# Nanobody swaps against bacterial holo-[acyl-carrier-protein] synthase

The target, holo-[acyl-carrier-protein] synthase: MIAGIGIDIVDIARIEALLNRYGMRFLRRILSAEEISFCAGRHDAASCVAGRFAVKEAAFKALSMGRSSGIAFKDIVVDAAGGAPRLTLAGRALARASGLGVSRSLVSISHDHGCAVAIVILETA

The starting nanobody, numbered sequentially along its chain: QVQLQESGGGLVQPGGSLRLSCAASGTPSLAYRSGWYRQAPGKERELVASIRFSGSLDYAESVEGRFTISRDNVKNTLYLQMNSLKPEDTAMYYCRDYLEDSWGQGTQVTVSS

This is the structural model for those sequences.
């Protein structure tokens, strides 16, 4: 059964503006150190960052939670070591997902036309 | 934290070429936004070339067509290829990491007959 679904679209230029204004403080707020290093190794680092930001926003929506609920961006981590992106939840995001009976999280990311889009699907057993 | 080390400067005749390198250790932030600046004696530090977050390139008008900025994100290294060098290009050249707001120690370029 589907317990939640979220979608988000991110303009890469918006991410660039935040990086220009706030620098590494912005990246450290939204990405883990591992995610920062992963994206830096990509030829399209800008798209990588925007995609991960879109995943985290989509995950907030799929959990039916706003950022005021205390969920940190780092509680939602994208791991792409095996090629396809996978989602790991921690902290309050994990607690919320557990309360919804979530047993599996699915994520897909696409990039086109200066934007990143992400969908997150939360499944129950 | 990031530490930046420039190399490749030196003495060259007018019309000559040099290739500057900036190797970074620590956080791989050069891949996000970085650039080259220069400072001649008695002058303010000025932008020479930069690579934006998007990968777009900026050049100072005085060097456009003669200098080429590039980077190797795997090696965490920023480059500046300088061709058709002029005495006016004589300066200390600095690598900048915009996200960490960090500068290297500089490498001297001297264009003189």
């Amino acid at each position: 059964m589907i317990a939640g679904i979220g979608i988000d679209i991110v303009d890469i230029a918006r991410i660039e503006a935040l990086l220009n204004r706030y620098g590494m403080r912005f990246l450290r707020r939204i990405l883990s150190a591992e995610e920062i290093s992963f994206c830096a190794g990509r030829h399209d680092a800008a798209s990588c960052v925007a995609g991960r930001f879109a995943v985290k926003e989509a995950a907030f929506k799929a959990l039916s939670m706003g950022r005021s609920s205390g969920i940190a961006f780092k509680d939602i981590v994208v791991d792409a070591a095996g090629g396809a992106p996978r989602l790991t939840l921690a902290g309050r995001a994990l607690a919320r997902a557990s309360g919804l009976g979530v047993s599996r999280s699915l994520v897909s990311i696409s990039h086109d036309h200066g934007c990143a889009v992400a969908i997150v699907i939360l499944e129950t057993a | 934290q990031v530490q930046l080390q420039e190399s490749g400067g030196g003495l060259v005749q007018p019309g000559g070429s040099l290739r500057l390198s900036c190797a970074a250790s620590g956080t791989p932030s050069l891949a996000y936004r970085s650039g080259w600046y220069r400072q001649a004696p008695g002058k303010e530090r000025e932008l020479v070339a930069s690579i934006r977050f998007s990968g777009s390139l900026d050049y100072a008008e005085s060097v456009e067509g003669r200098f080429t900025i590039s980077r190797d994100n795997v090696k965490n290294t920023l480059y500046l290829q300088m061709n058709s060098l002029k005495p006016e290009d004589t300066a200390m050249y600095y690598c900048r990491d915009y996200l960490e707001d960090s500068w290297g120690q500089g490498t001297q370029v001297t264009v003189s007959s």

Every structure and outcome here was computed rather than measured, with each effect resting on how a model rated the predicted interface.

## The CDR1 and CDR3 contacts

Step 1 combined p.Pro28Val and p.Ala31Val, and predicted affinity fell sharply. Both CDR1 residues had rested against the target's Ala40, where branched valines may have fitted poorly, although the model could not place the variant reliably. The starting design remained the current lead, the base for each new step until something beat it.

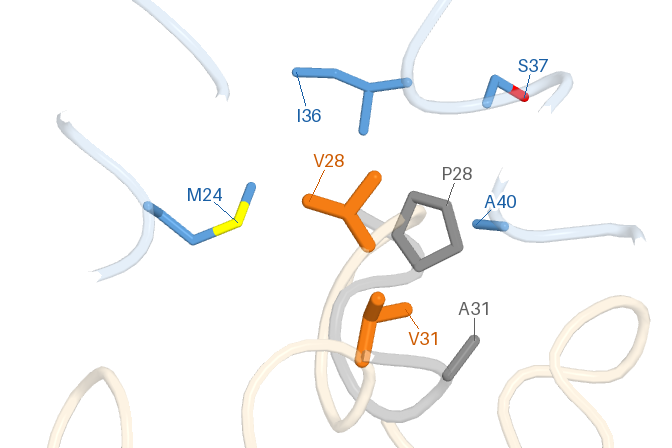
Swaps p.Pro28Val and p.Ala31Val near target Ile36 and Ala40, with old side chains gray, new ones orange and target residues blue. Dashes in these pictures mark polar contacts in a single prediction; some don't hold up in repeat predictions, and the text doesn't count them.

Step 2 made p.Tyr32Phe, p.Arg33Ser and p.Leu99Phe, and was predicted to bind worse. The binder's Tyr32 had hydrogen-bonded to the backbone of target Ile36, Arg33 to target Asn20, and Leu99 in CDR3, through its backbone, to that of target Met24. With no dependable pose, no single swap could be blamed.

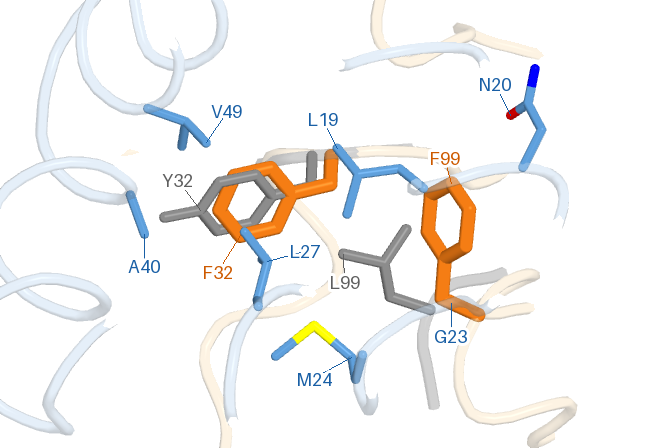
Swaps p.Tyr32Phe and p.Leu99Phe among target Leu19, Met24, Leu27 and Ala40.

With p.Thr27Asn and p.Glu100Gly in step 3, predicted affinity decreased. Both original residues had leaned on the target's Met24, and Glu100 had formed a salt bridge with target Arg28. Glycine cannot supply that charge, a plausible cost, though the asparagine may also have mattered.

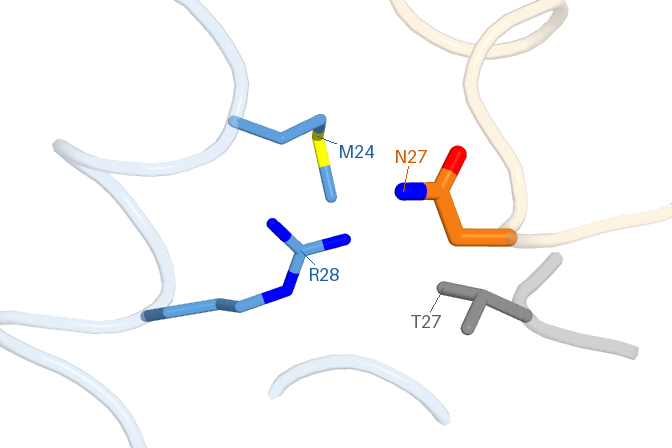
Swap p.Thr27Asn beside target Met24 and Arg28.

Step 4, pairing p.Pro28Tyr with p.Tyr32Met, was predicted to bind worse. Tyr32 had lain in a hydrophobic patch formed by the target's Leu27, Ile36, Ala40, Ala45 and Val49. Flexible methionine may have filled it less well than a flat ring, while losing Pro28 may have loosened the loop.

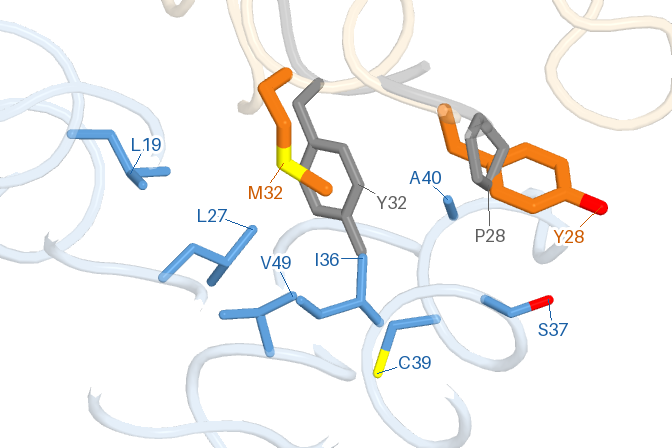
Swaps p.Tyr32Met and p.Pro28Tyr near target Leu27, Ile36, Ala40 and Val49.

Step 5 brought p.Tyr32Val, p.Arg52Tyr and p.Leu99Phe, and a large drop in predicted affinity. Arg52 in CDR2 had made no consistent contact, whereas Leu99 had nestled against the target's Leu19, Gly23, Met24 and Leu27. Valine was perhaps too short to replace Tyr32, but the uncertain pose left this unresolved.

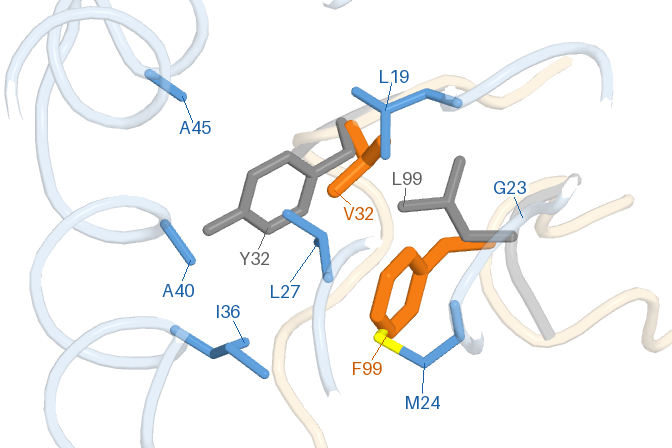
Swaps p.Leu99Phe and p.Tyr32Val, overlaid on the lead's pose near target Leu19, Met24, Leu27 and Ile36.

## CDR2 and the neighboring loops

In step 6, p.Ser54Leu alone was predicted to bind worse. The CDR2 serine had only grazed the target's Glu16 and Ala46, so lost contacts explained little. A bulky, greasy side chain may have been a poor neighbor for the charged glutamate.

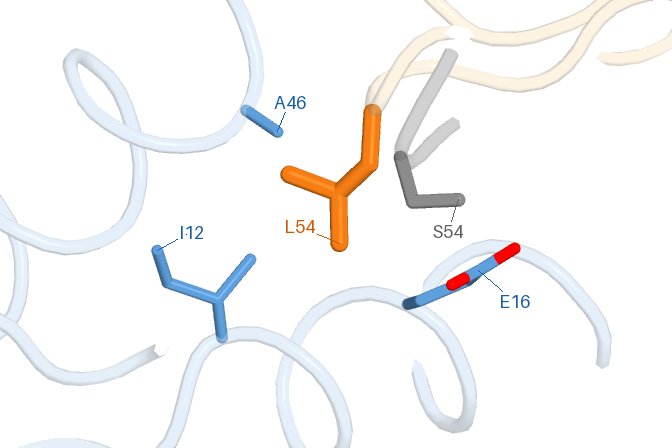
Swap p.Ser54Leu, overlaid on the lead's pose beside target Ile12, Glu16 and Ala46.

Step 7 tested p.Arg33Ser with p.Leu99Phe, and predicted affinity went down. This was step 2 with Tyr32 intact, so that earlier loss did not require a change at position 32. Serine probably could not reach the target's Asn20 as arginine had, though the two swaps remained entangled.

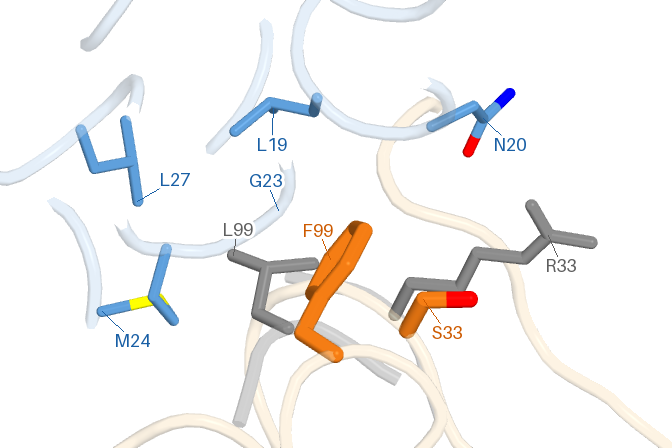
Swaps p.Leu99Phe and p.Arg33Ser near target Leu19, Asn20 and Met24.

Step 8 introduced p.Pro28Phe by itself, and the variant was predicted to bind worse. Proline had sat against the target's Ala40, and its ring also restricts the backbone. Either that stiffness or its compact shape may have been what CDR1 needed.

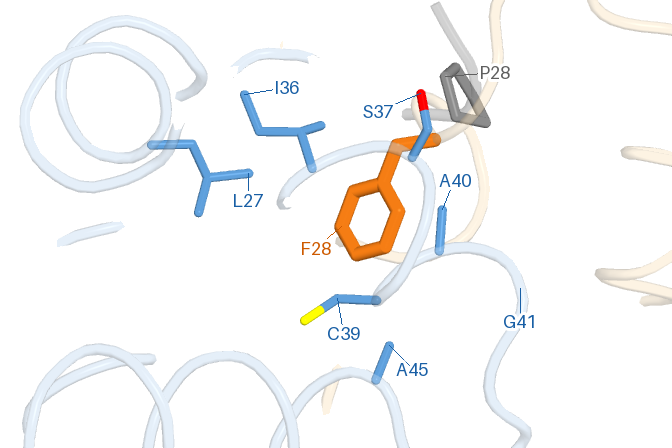
Swap p.Pro28Phe, overlaid on the lead's pose near target Ile36, Ala40 and Gly41.

Predicted affinity decreased steeply in step 9, which joined p.Pro28Leu, p.Tyr32Ile and p.Phe53Tyr. Besides changing the CDR1 residues over the target's Ala40, it added a hydroxyl to Phe53, which had lain against target Glu16 and Leu19. Burying that polar group could have been costly, but no trustworthy pose showed it.

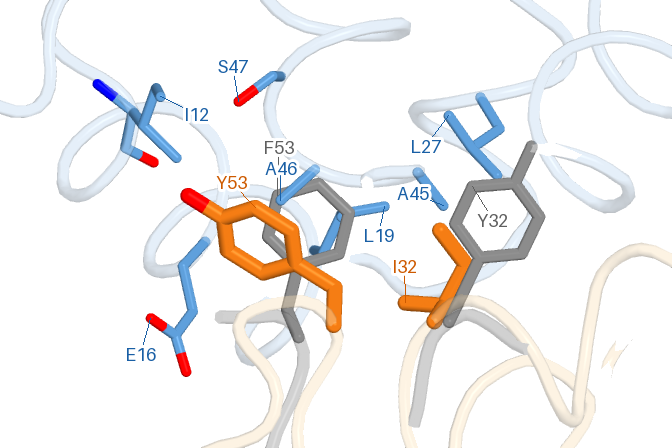
Swaps p.Phe53Tyr and p.Tyr32Ile, overlaid on the lead's pose near target Glu16, Leu19 and Leu27.

Step 10 carried p.Tyr32Leu, p.Arg52Tyr and p.Phe53Met, and was predicted to bind worse. It removed the rings that had covered the target's Leu27 and Leu19. Leucine and methionine are hydrophobic too, so shape may have mattered, though the swap at position 52 clouded that reading.

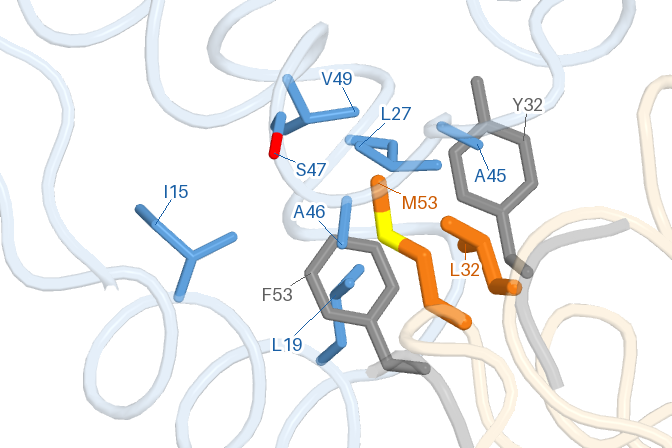
Swaps p.Tyr32Leu and p.Phe53Met, overlaid on the lead's pose near target Leu19, Leu27 and Val49.

For step 11, p.Thr27Val, p.Tyr32Ser and p.Glu100Phe together were predicted to bind much worse. Small, polar serine would probably leave the hydrophobic patch around the target's Ile36 uncovered, and phenylalanine could not form a salt bridge with target Arg28. The starting design was still the current lead.

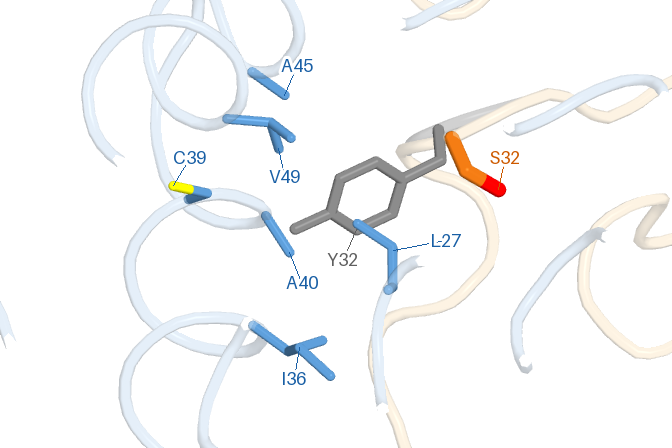
Swap p.Tyr32Ser, overlaid on the lead's pose among target Leu27, Ile36, Ala40 and Val49.

Step 12 paired p.Tyr32Phe with p.Ser54Thr, and predicted affinity increased. Phe32 gave up the hydrogen bond to the target's Ile36 but kept tyrosine's packing and added target Cys39. Thr54 only brushed the surface, while its neighbor Phe53 gained contact with target Ile12. A plain ring may have suited the greasy patch better, though neither swap was tested alone. Both entered the current lead.

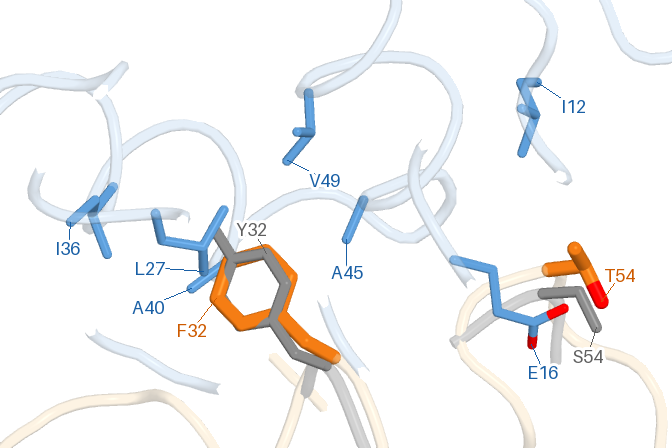
Swaps p.Tyr32Phe and p.Ser54Thr with target Ile12, Glu16, Leu27, Ile36 and Val49.

## The surfaces around target Met24, Ala40 and Leu19

Step 13 added p.Ser29Ala and p.Leu99Ile to the new lead, and was predicted to bind far worse. Ser29 in CDR1 and Leu99 had both touched the target's Met24. Isoleucine branches close to the backbone and might have disturbed the fit there, but the serine's loss could equally have been responsible.

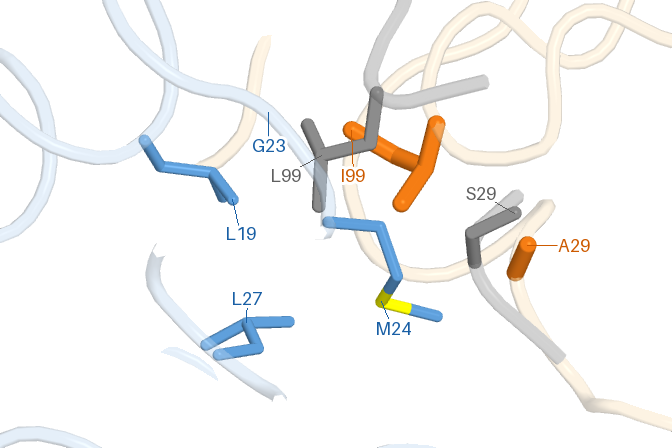
Swaps p.Leu99Ile and p.Ser29Ala near target Leu19, Gly23, Met24 and Leu27.

The single swap of step 14, p.Ala31Arg, decreased predicted affinity greatly. Alanine had fitted against the target's Ala40. A long, charged side chain may have lacked room there, or been repelled by target Arg42 in the adjoining loop.

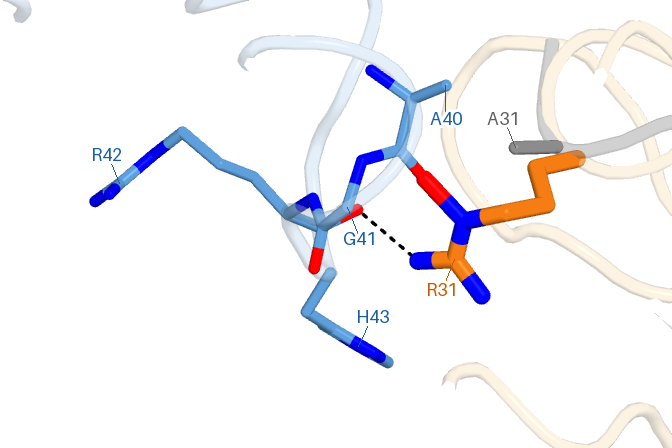
Swap p.Ala31Arg beside target Ala40, Gly41, Arg42 and His43.

Step 15 installed p.Pro28Ile, p.Phe32Ile and p.Phe53Ile, giving a design predicted to bind much worse. In the current lead, Phe53 had spread across the target's Ile12, Ile15, Glu16, Leu19, Ala46 and Val49, with a backbone hydrogen bond to Glu16. Isoleucines probably could not cover as much as the two rings, and the proline was gone too. The lead stayed unchanged.

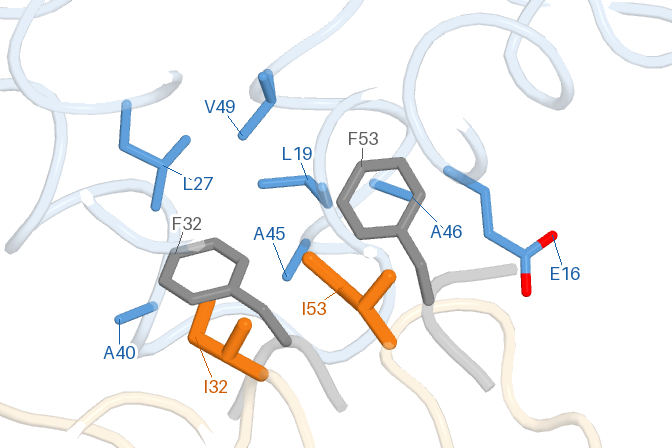
Swaps p.Phe53Ile and p.Phe32Ile among target Glu16, Leu19, Leu27 and Val49.

Step 16 combined p.Leu30Phe, p.Thr54Ser and p.Leu99Phe, and was predicted to bind better. Position 30 in CDR1 made no lasting contact before or after. The restored Ser54 hydrogen-bonded to the target's Glu16. Phe99 kept target Leu19, Gly23 and Met24, but lost Leu27 and the backbone bond to Met24. Meanwhile the binder's Phe32 traded target Cys39 for Met24, and Pro28 left target Ala40.

All three swaps were carried forward, with no way to divide the credit. Phe99 had appeared in steps 2, 5 and 7, but always alongside the loss of Arg33 or of the ring at position 32, which may explain the different outcome.

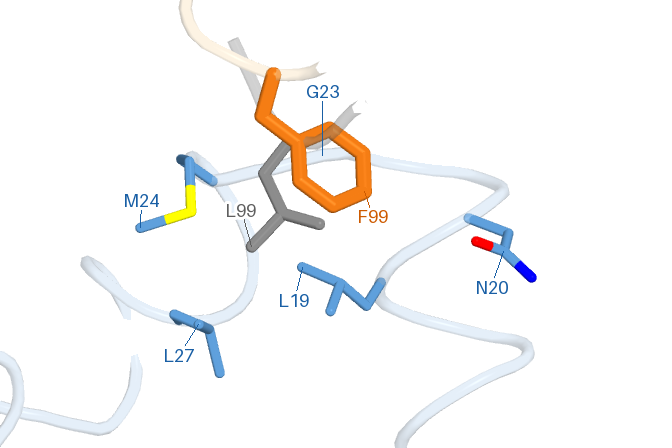
Swap p.Leu99Phe against target Leu19, Gly23, Met24 and Leu27.

## The helix bearing target Glu16 and Asn20

In step 17, p.Arg33Lys sent predicted affinity sharply down. Arg33 had made only glancing contact with the target's Asn20 in the current lead, so the contacts did not account for a loss this large. Lysine kept the charge, suggesting that arginine's reach or its flat, hydrogen-bonding tip mattered.

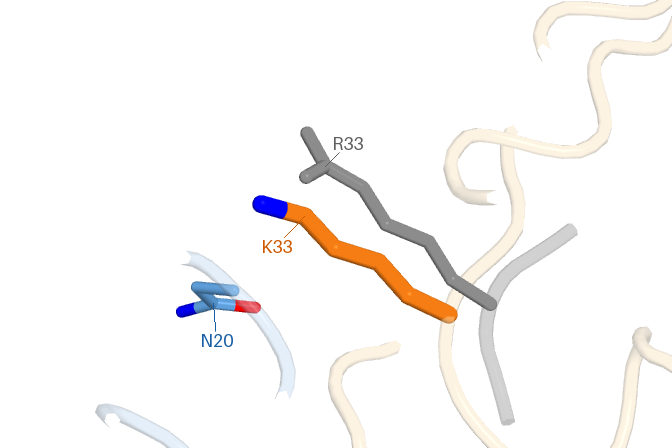
Swap p.Arg33Lys next to target Asn20.

Step 18, p.Phe53Trp, was predicted to bind far worse. Phenylalanine had sat between the target's Ile12, Ile15 and Leu19 on one helix and Ala46 and Val49 on another. The larger indole probably did not fit that recess, although the variant could not be positioned with confidence. The lead kept Phe53.

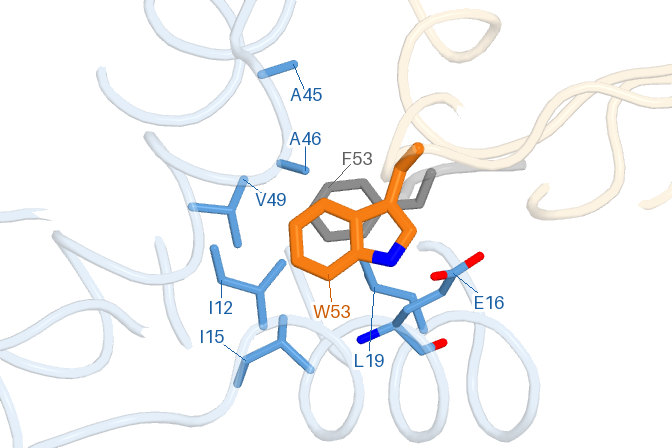
Swap p.Phe53Trp among target Ile12, Ile15, Leu19, Ala46 and Val49.

With p.Phe99Tyr in step 19, predicted affinity increased. The ring stayed on the target's Leu19 and Met24, left Gly23, and gained packing and a hydrogen bond with Asn20. The added hydroxyl plausibly suited this border between greasy and polar surface. Elsewhere, the binder's Pro28 picked up target Ile36 and Phe32 picked up Ala45, while Ser54 lost its bonds to target Glu16. Tyr99 joined the current lead.

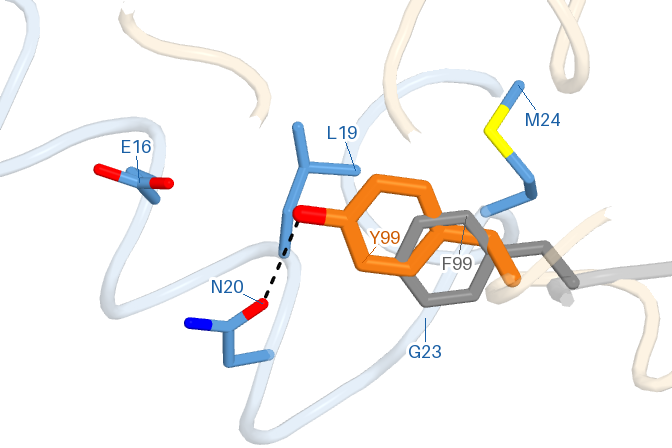
Swap p.Phe99Tyr near target Leu19, Asn20 and Met24.

## The whole interface

The step 19 design was the best overall, with a confidently modelled interface and far higher predicted affinity than the start. Its net swaps were p.Leu30Phe, p.Tyr32Phe and p.Leu99Tyr.

Its sequence: QVQLQESGGGLVQPGGSLRLSCAASGTPSFAFRSGWYRQAPGKERELVASIRFSGSLDYAESVEGRFTISRDNVKNTLYLQMNSLKPEDTAMYYCRDYYEDSWGQGTQVTVSS

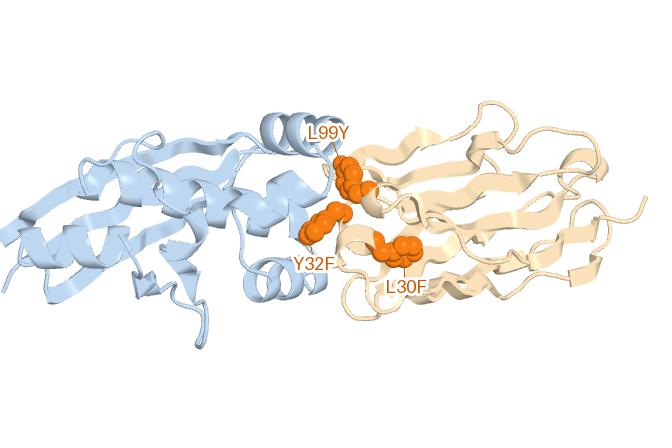
The final complex, with the target pale blue, the binder pale orange and side chains that differ from the start as orange spheres.

The predictions favored three aromatic anchors on the binder. Phe32 covered the target's Met24, Leu27, Ile36, Ala40, Ala45 and Val49. Phe53 filled the recess beside target Ile12, Ile15 and Leu19. Tyr99 lay on target Leu19 and Met24 while hydrogen-bonding to Asn20.

Around them, the favored design kept compact Pro28, Ser29 and Ala31 against target Ile36, Met24 and Ala40, respectively. Polar partners completed the interface: Arg33 for target Asn20, Glu100 for target Arg28, and framework Asn73 for the backbone of target Arg42. Asn73 was never varied, Glu100 changed only alongside other swaps, and Phe30 had no clear role.

Single swaps argued against phenylalanine at binder position 28, arginine at 31, lysine at 33, tryptophan at 53 and leucine at 54. Combined swaps, less decisively, argued against non-aromatic side chains at 32 and 53. Overall, the predictions favored plain phenyl rings on the hydrophobic patches, small residues beside them, and a hydroxyl where a polar partner was within reach.